The target is a BolA-like protein from Oomycota: MNVVTPAQLEAKIRQEIGAALVEAVELSDGCGSKFSLVVVHEGFEGQSLLERQRRVNDCLKEEMKQIHALQMKTWTPLQYKQKTQKKMPSSDTSELSREQ

The starting binder is an antibody Fv: VH: QVQLVQSGAEVKKPGSSVKVSCKASGYTFTSYDIHWVRQAPGQGLEWIGVIEPEEDLTAYNQKFKGRATITADKSTSTAYMELSSLRSEDTAVYYCARKVPPKKDYDPILGVWGQGTLVTVSS VL: QIQLTQSPSSLSASVGDRVTITCSASSSISYLYWYQQKPGKAPKAWIYKTSNLESGVPSRFSGSGSGTDYTLTISSLQPEDFATYYCQQRSDVYYTFGGGTKVEIK

A model of the two together, with the target as the first chain:
């Protein structure tokens, strides 16, 4: 069984949700069992926190079978900018036009 | 049905302030940002700023930073835009607006608009 | 800050004409948005993500473009298309509108 990695989570979320920014950090020592996620997506506007989290969990349904703990922040671009004081990537590669 | 209903027209003197209201109905107020856009007579659209109403997070067009203040009252589902130190150039129709419901990815288009509030600044 | 320049600022055309209006960005953007506004009314969302028509927009409208150069085309102008059209983009969290193109029917 392959160990789940931050890069795998990031790629899958970018591909299936089309998020502008995805940052995954492993909190376990390479065991692939604990992660922290920041998912930034304009399409979260209009969705409750629960709806956003369900959307990410559904995306990661197979990976969740191995993950024991997942912390997530599901932000709109405005939330990301104001909570981190970082500039959103404009139309960079995270745009993932394939989602279209 | 989703609606944004704005306060009535105002006539103001230079140097004063105006506060325009935007009452939302037909959706969960805290789930959508509220944008403010103005249009001077015979002119184009100009974005002022935005508020995320759950946590009062804001961003402004730099042109208006220091003069515009956007706020929200969750208990009345109402957003406000206050513009201070008014000049004749601030004469415009002021709109509040909200994005359309999310589609499959990025959609920053503003699809729900208030009826507009005329603010006239004259001596 | 990205600036959007619309051209022409106004035009007159006859019913049935093909009309093209342009929106040029000062630097590359991923998507452009279009609004239609009639006198005395709020703007209406018209075209999203460069080429997708909003609900209720007639199929004679189309949008195209990439990078810095974008167009809105009306294949056969109708009397109800008299309006001003604005382009819009979002960079970071900041919205920018073009100056508008007023379309008048001869």

The site includes target E42 and G43, the loop from E45 to S48, a helix spanning P77 to K83, and K87 and M88 beyond it. Acidic E42 and E45 meet VH K99 and VL R90, while the helix offers hydrophobic L78 and two lysines, K81 and K83. Binder residues are marked VH or VL, unmarked residues belong to the target, and numbering is sequential along each chain. All structures here are models, and the effects on binding are estimates that no experiment has tested.

The first candidate is VH Y106P + VH P108V, in CDR-H3. The tyrosine only grazes target E42, while the original proline rests against it. The pair is predicted to bind more tightly and becomes the working design, the standard for comparison until a candidate outranks it. Both new residues lie against E42, and the pose shifts, taking VL S30 away from target S91. Relocating the proline may reshape the loop favorably, but neither mutation can be credited alone.

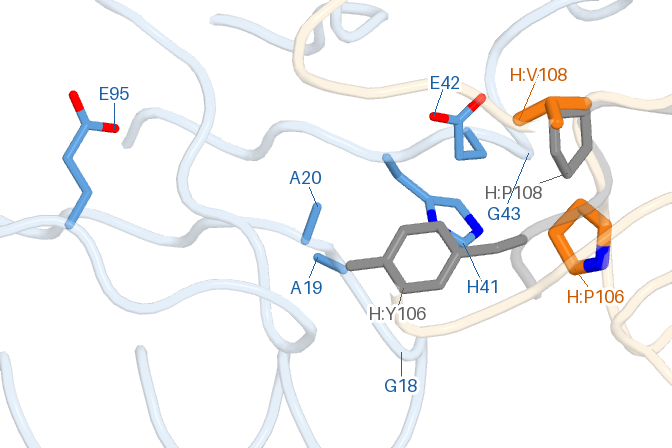
VH Y106P + VH P108V near target H41, E42 and G43, with old side chains gray, new ones orange and target residues blue. The close-ups each come from a single predicted structure, whose polar contacts are dashed; only those that persist from model to model count as bonds in the text.

VH E52F + VL V93F replaces a glutamate that skims target L78 and Q79 and a valine seated against L78 and K81. This candidate ranks far worse and is dropped. It yields no reliable pose, so crowding of the helix by either ring is only a guess.

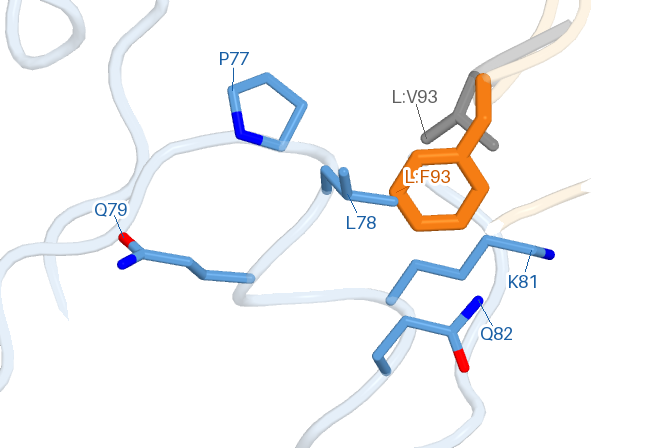
VL V93F, overlaid on the earlier pose, near target L78, K81 and Q82.

VL D92L changes a CDR-L3 aspartate that forms a salt bridge with target K81, touches K87 and hydrogen-bonds to the M88 backbone. Predicted affinity is far lower, and the aspartate stays. The complex cannot be modeled with confidence, plausibly because leucine, although similar in shape, can make neither polar interaction.

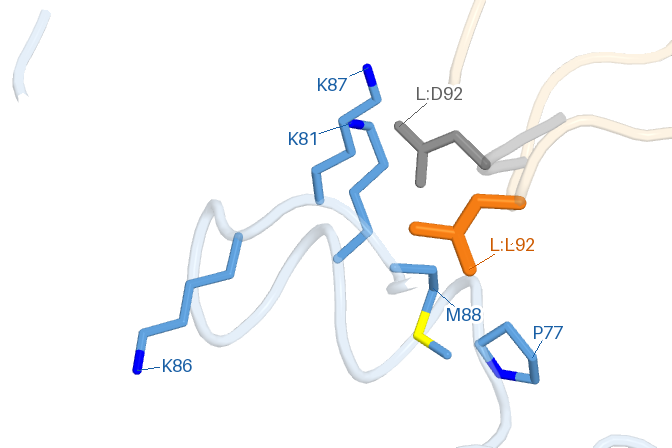
VL D92L, overlaid on the earlier pose, near target K81, K87 and M88.

VH T58L alters a CDR-H2 residue that hydrogen-bonds through its backbone to target Q82. The ranking hardly moves, and the mutation is not kept. Leucine makes the same bond, which suggests that the side chain contributes little.

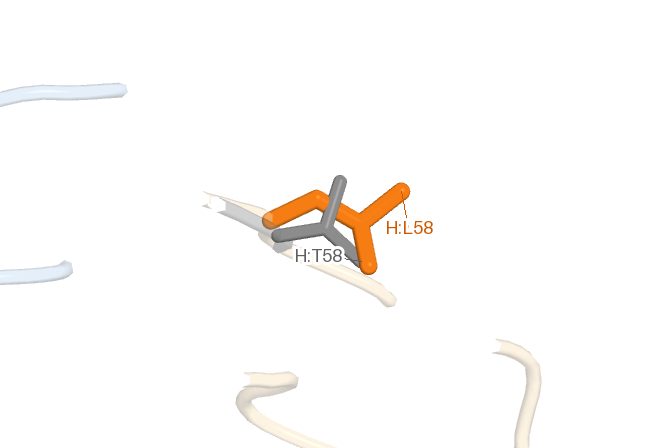
VH T58L, with no target residue near enough to draw.

In VH D33K + VL S30H, the aspartate makes a backbone hydrogen bond to target E45 and sits against it despite their like charges, while the serine brushes target S91 and D92. The pair is predicted to bind more weakly and is set aside. Lysine forms salt bridges with E42 and E45 and reaches L78; histidine bonds to the target S90 backbone and touches S91. The pose also shifts, and L78 exchanges its contact with VH V50 for one with VH L57. That rearrangement may cost more than the new charge pairs return, though either mutation could be responsible.

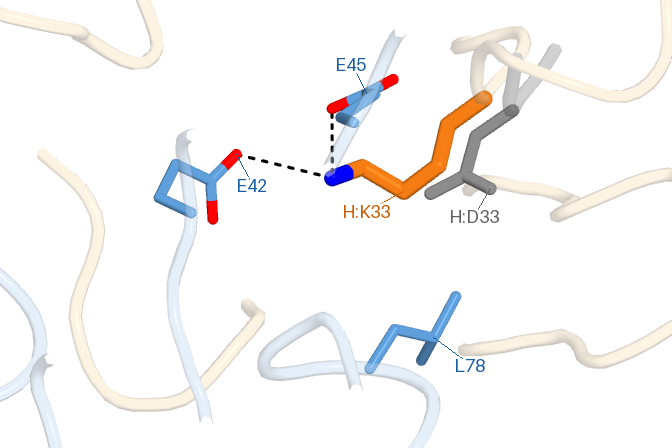
VH D33K beside target E42, E45 and L78.

VH S31H changes a CDR-H1 serine that lies against target G46, their backbones joined by a hydrogen bond. Predicted affinity is higher, and the mutation enters the working design. Histidine preserves both interactions and extends to Q47 and S48. The likely benefit is that its ring covers more of this polar loop without disturbing the backbone pairing.

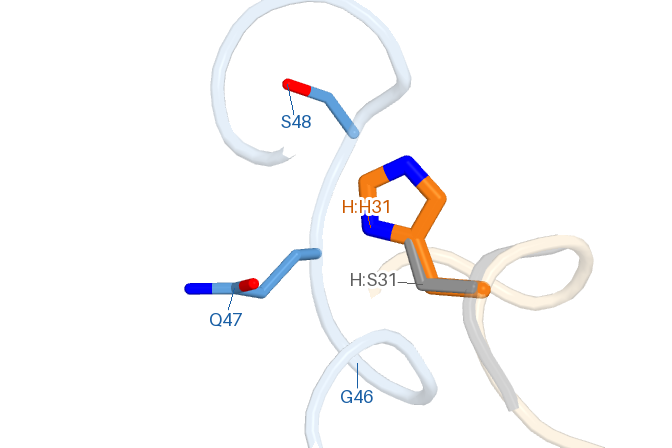
VH S31H beside target G46, Q47 and S48.

VH Y32F + VH A59F combines changes to a tyrosine resting on target E45 and G46 and an alanine in marginal contact with L78 and Q82. It ranks worse and is not retained. VH F32 keeps the tyrosine's contacts, and VH F59 presses against L78, K81 and Q82, but the bond from VH T58 to Q82 disappears. Added bulk may displace that glutamine, although a cost from removing the tyrosine hydroxyl cannot be excluded.

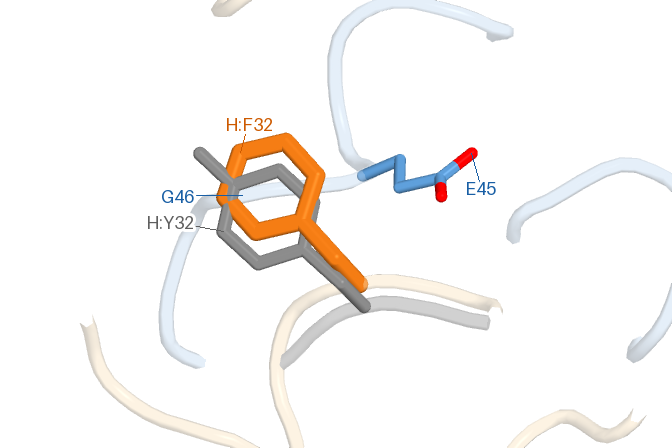
VH Y32F beside target E45 and G46.

VL D92S returns to the aspartate that engages target K81, K87 and M88. The candidate is predicted to bind more weakly, so the working design stands. Serine loses all those partners and touches target E99 instead. Taken with the leucine result, this suggests that the position needs a negative charge beside the lysines, and that polarity alone is insufficient.

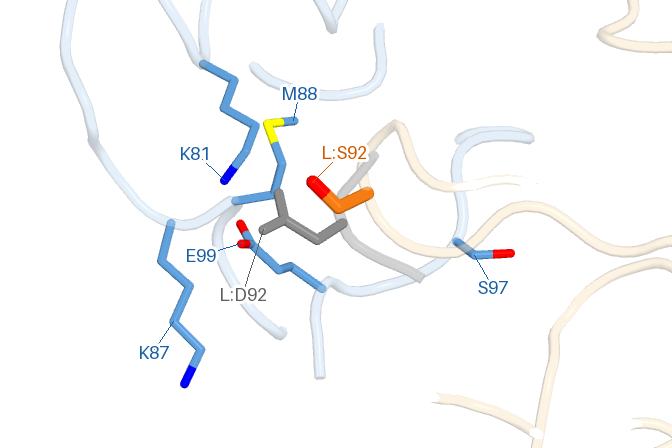
VL D92S with target K81, K87, M88 and E99.

VH D33S replaces the aspartate next to target E45 with a small neutral residue. Predicted affinity is lower, and the mutation is discarded. Serine keeps the backbone bond and adds another hydrogen bond to E45. Elsewhere, VH E52 bonds to T76 but comes close to the like charge of E45, while VH V50, VH P106 and VL Y94 lose contact with L78, E42 and K81, respectively. These scattered costs probably outweigh the local gain.

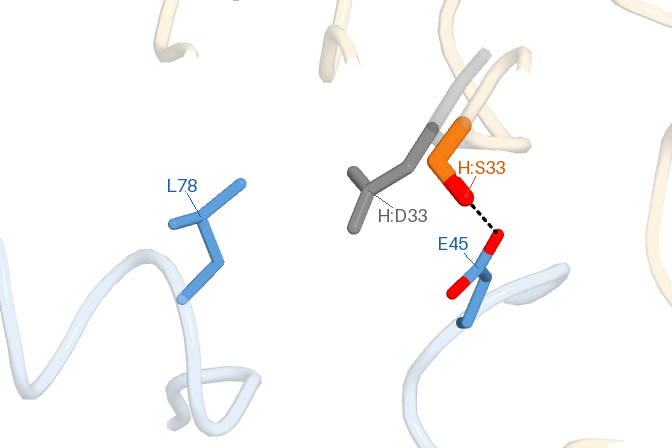
VH D33S beside target E45 and L78.

VH V50Y puts an aromatic ring where a CDR-H2 valine meets target L78. It ranks far worse, and valine is retained. No dependable pose emerges; a reasonable inference is that tyrosine is too large for the space beside the leucine.

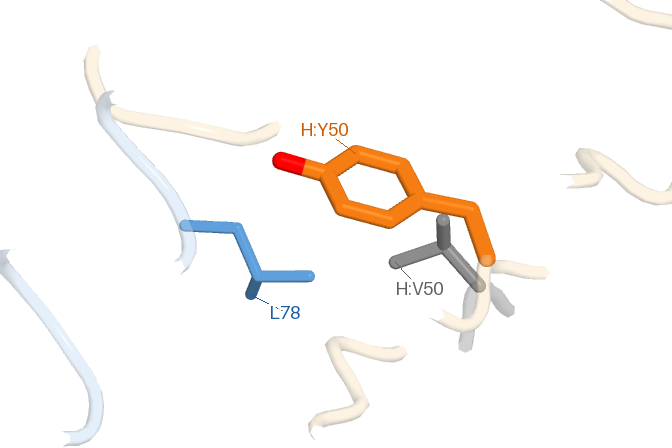
VH V50Y with target L78.

VH V108H changes the valine introduced earlier, which sits against target E42. This candidate is predicted to bind more weakly and is left behind. Histidine keeps the contact and adds a hydrogen bond to E42, but VH K99 loses its salt bridge to the same glutamate. The new bond appears to compete with a more valuable interaction.

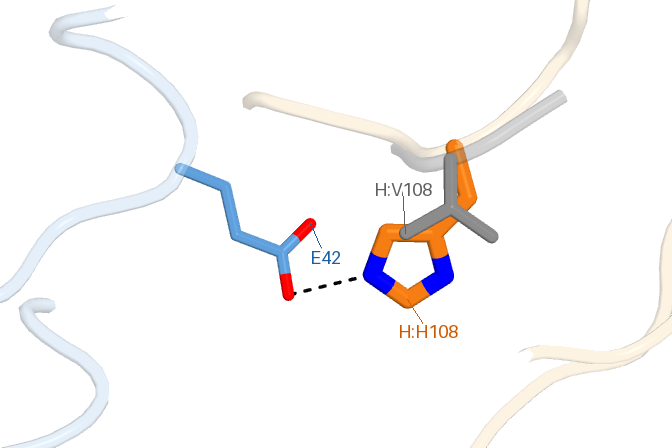
VH V108H beside target E42.

VH D33Y exchanges the aspartate lying against target E45 for a large aromatic residue. The candidate ranks worse, so aspartate remains. Tyrosine retains the backbone bond, touches E45, T76 and L78, and hydrogen-bonds to T76. These contacts do not explain the decline. Since candidates with lysine, serine and tyrosine all fall short, aspartate may help organize the surrounding antibody loops.

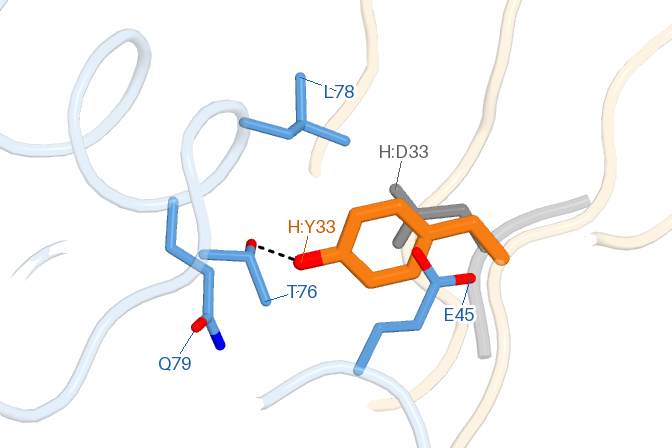
VH D33Y among target E45, T76, L78 and Q79.

VH D107S alters a CDR-H3 aspartate that only just reaches target E42. It is predicted to bind more tightly and joins the working design. Serine makes no lasting contact with the target, so no new interaction accounts for the gain. Removing a negative charge near E42 may relieve repulsion, which can act without direct contact.

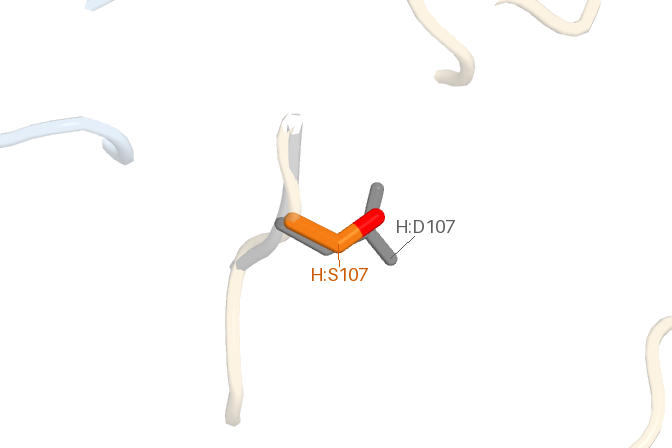
VH D107S, with no target residue close enough to show.

VH E54Q neutralizes a CDR-H2 glutamate that has no stable target partner. Predicted affinity is essentially unchanged, and the mutation is not adopted. Glutamine also finds no partner, so this charge is probably too remote to matter.

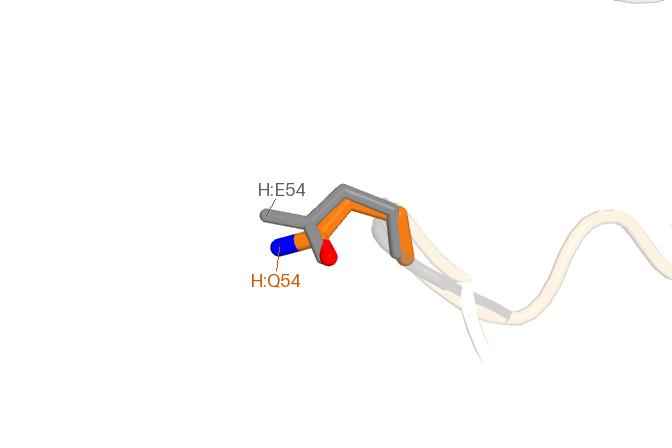
VH E54Q, with no target residue within drawing distance.

VH E55L + VL R90N changes two salt-bridging residues, the glutamate paired with target K83 and the arginine with target E42. The pair ranks far worse and is rejected. Leucine scarcely reaches K83 and asparagine has no consistent contact, while VH E52 gains one with L78. Loss of the salt bridges is the likely cause, but their separate contributions are unknown.

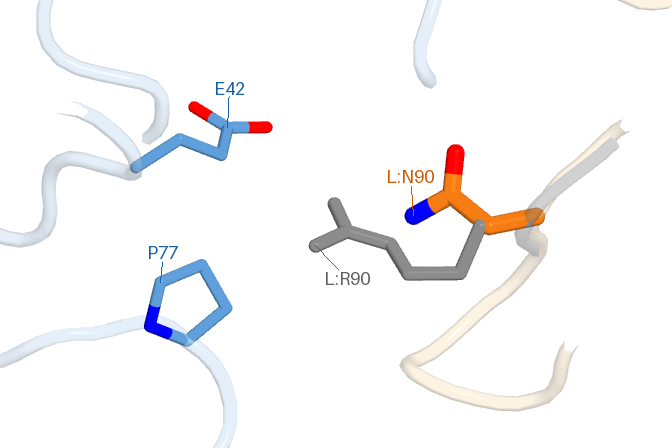
VL R90N with target E42 and P77.

VH D105N neutralizes a CDR-H3 aspartate that lacks any persistent target contact. It ranks about the same, leaving the working design as it is. Asparagine is equally unengaged. Removing an acid from this loop therefore seems to help only at particular positions.

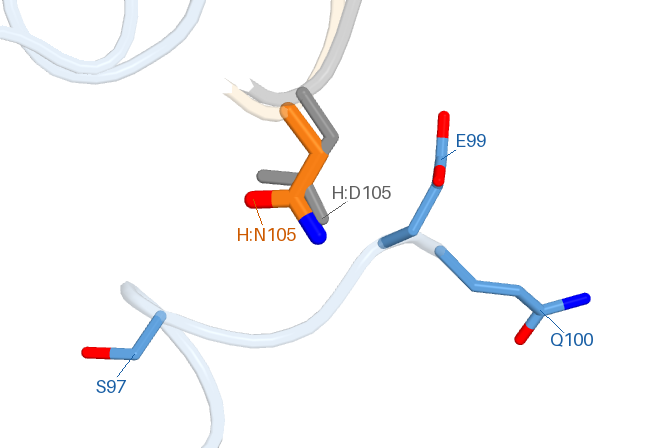
VH D105N with target S97, E99 and Q100.

VH Y32R + VH D105G changes that same aspartate together with the tyrosine lying on target E45 and G46. Predicted affinity is far lower, and neither mutation is kept. Arginine touches both residues without forming a salt bridge, and glycine grazes target E99. Meanwhile VH H31 loses Q47 and S48, and VH K99 fits less closely against E45. The aromatic ring may support these neighbors, or glycine may loosen CDR-H3 too much.

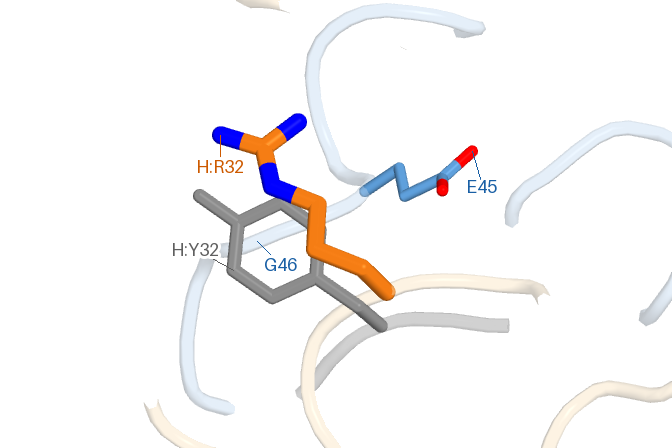
VH Y32R beside target E45 and G46.

VH T58E introduces a charge at the threonine whose backbone bonds to target Q82. The candidate is predicted to bind about as tightly as the working design and is not carried forward. The bond persists, as it does with leucine, again pointing to a role for the main chain.

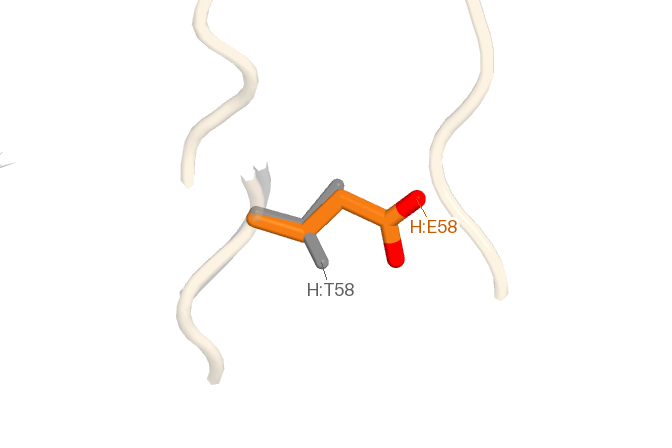
VH T58E, with no target residue near enough to appear.

The best design overall carries VH S31H + VH Y106P + VH D107S + VH P108V. It ranks far better than the starting antibody, and its interface is modeled with confidence.

Its sequence is: VH: QVQLVQSGAEVKKPGSSVKVSCKASGYTFTHYDIHWVRQAPGQGLEWIGVIEPEEDLTAYNQKFKGRATITADKSTSTAYMELSSLRSEDTAVYYCARKVPPKKDPSVILGVWGQGTLVTVSS VL: QIQLTQSPSSLSASVGDRVTITCSASSSISYLYWYQQKPGKAPKAWIYKTSNLESGVPSRFSGSGSGTDYTLTISSLQPEDFATYYCQQRSDVYYTFGGGTKVEIK

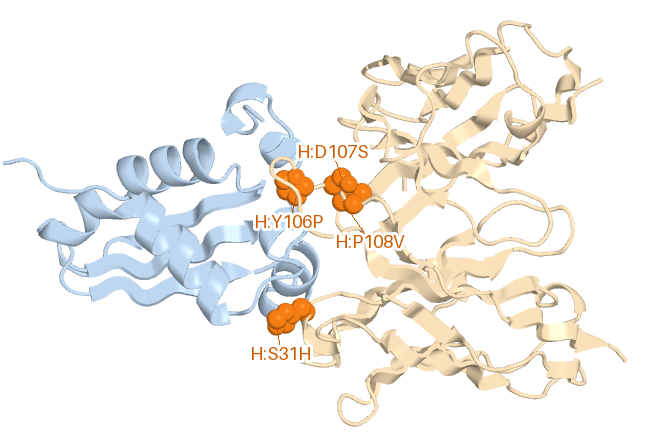
The final complex, with the target pale blue, the binder pale orange and side chains that differ from the start as orange spheres.

Against this target, the predictions favor a binder that matches both charged regions. Basic VH K99 and VL R90 face the acidic patch of E42 and E45, while acidic VL D92 and VH E55 pair with K81 and K83; the most direct evidence is for VL D92. Compact hydrophobic residues, VH V50 and VL V93, suit L78. The loop from E45 to S48 is best covered by the rings of VH H31 and VH Y32, with VH D33 retained despite its charge. Near E42, the models prefer VH P106 and VH V108 together, with neutral serine between them.

The predictions disfavor bulky aromatics around L78, removal of established salt bridges, and new bonds gained at a neighbor's expense. VH positions 54, 58 and 105 tolerate the single mutations tried but offer no predicted gain.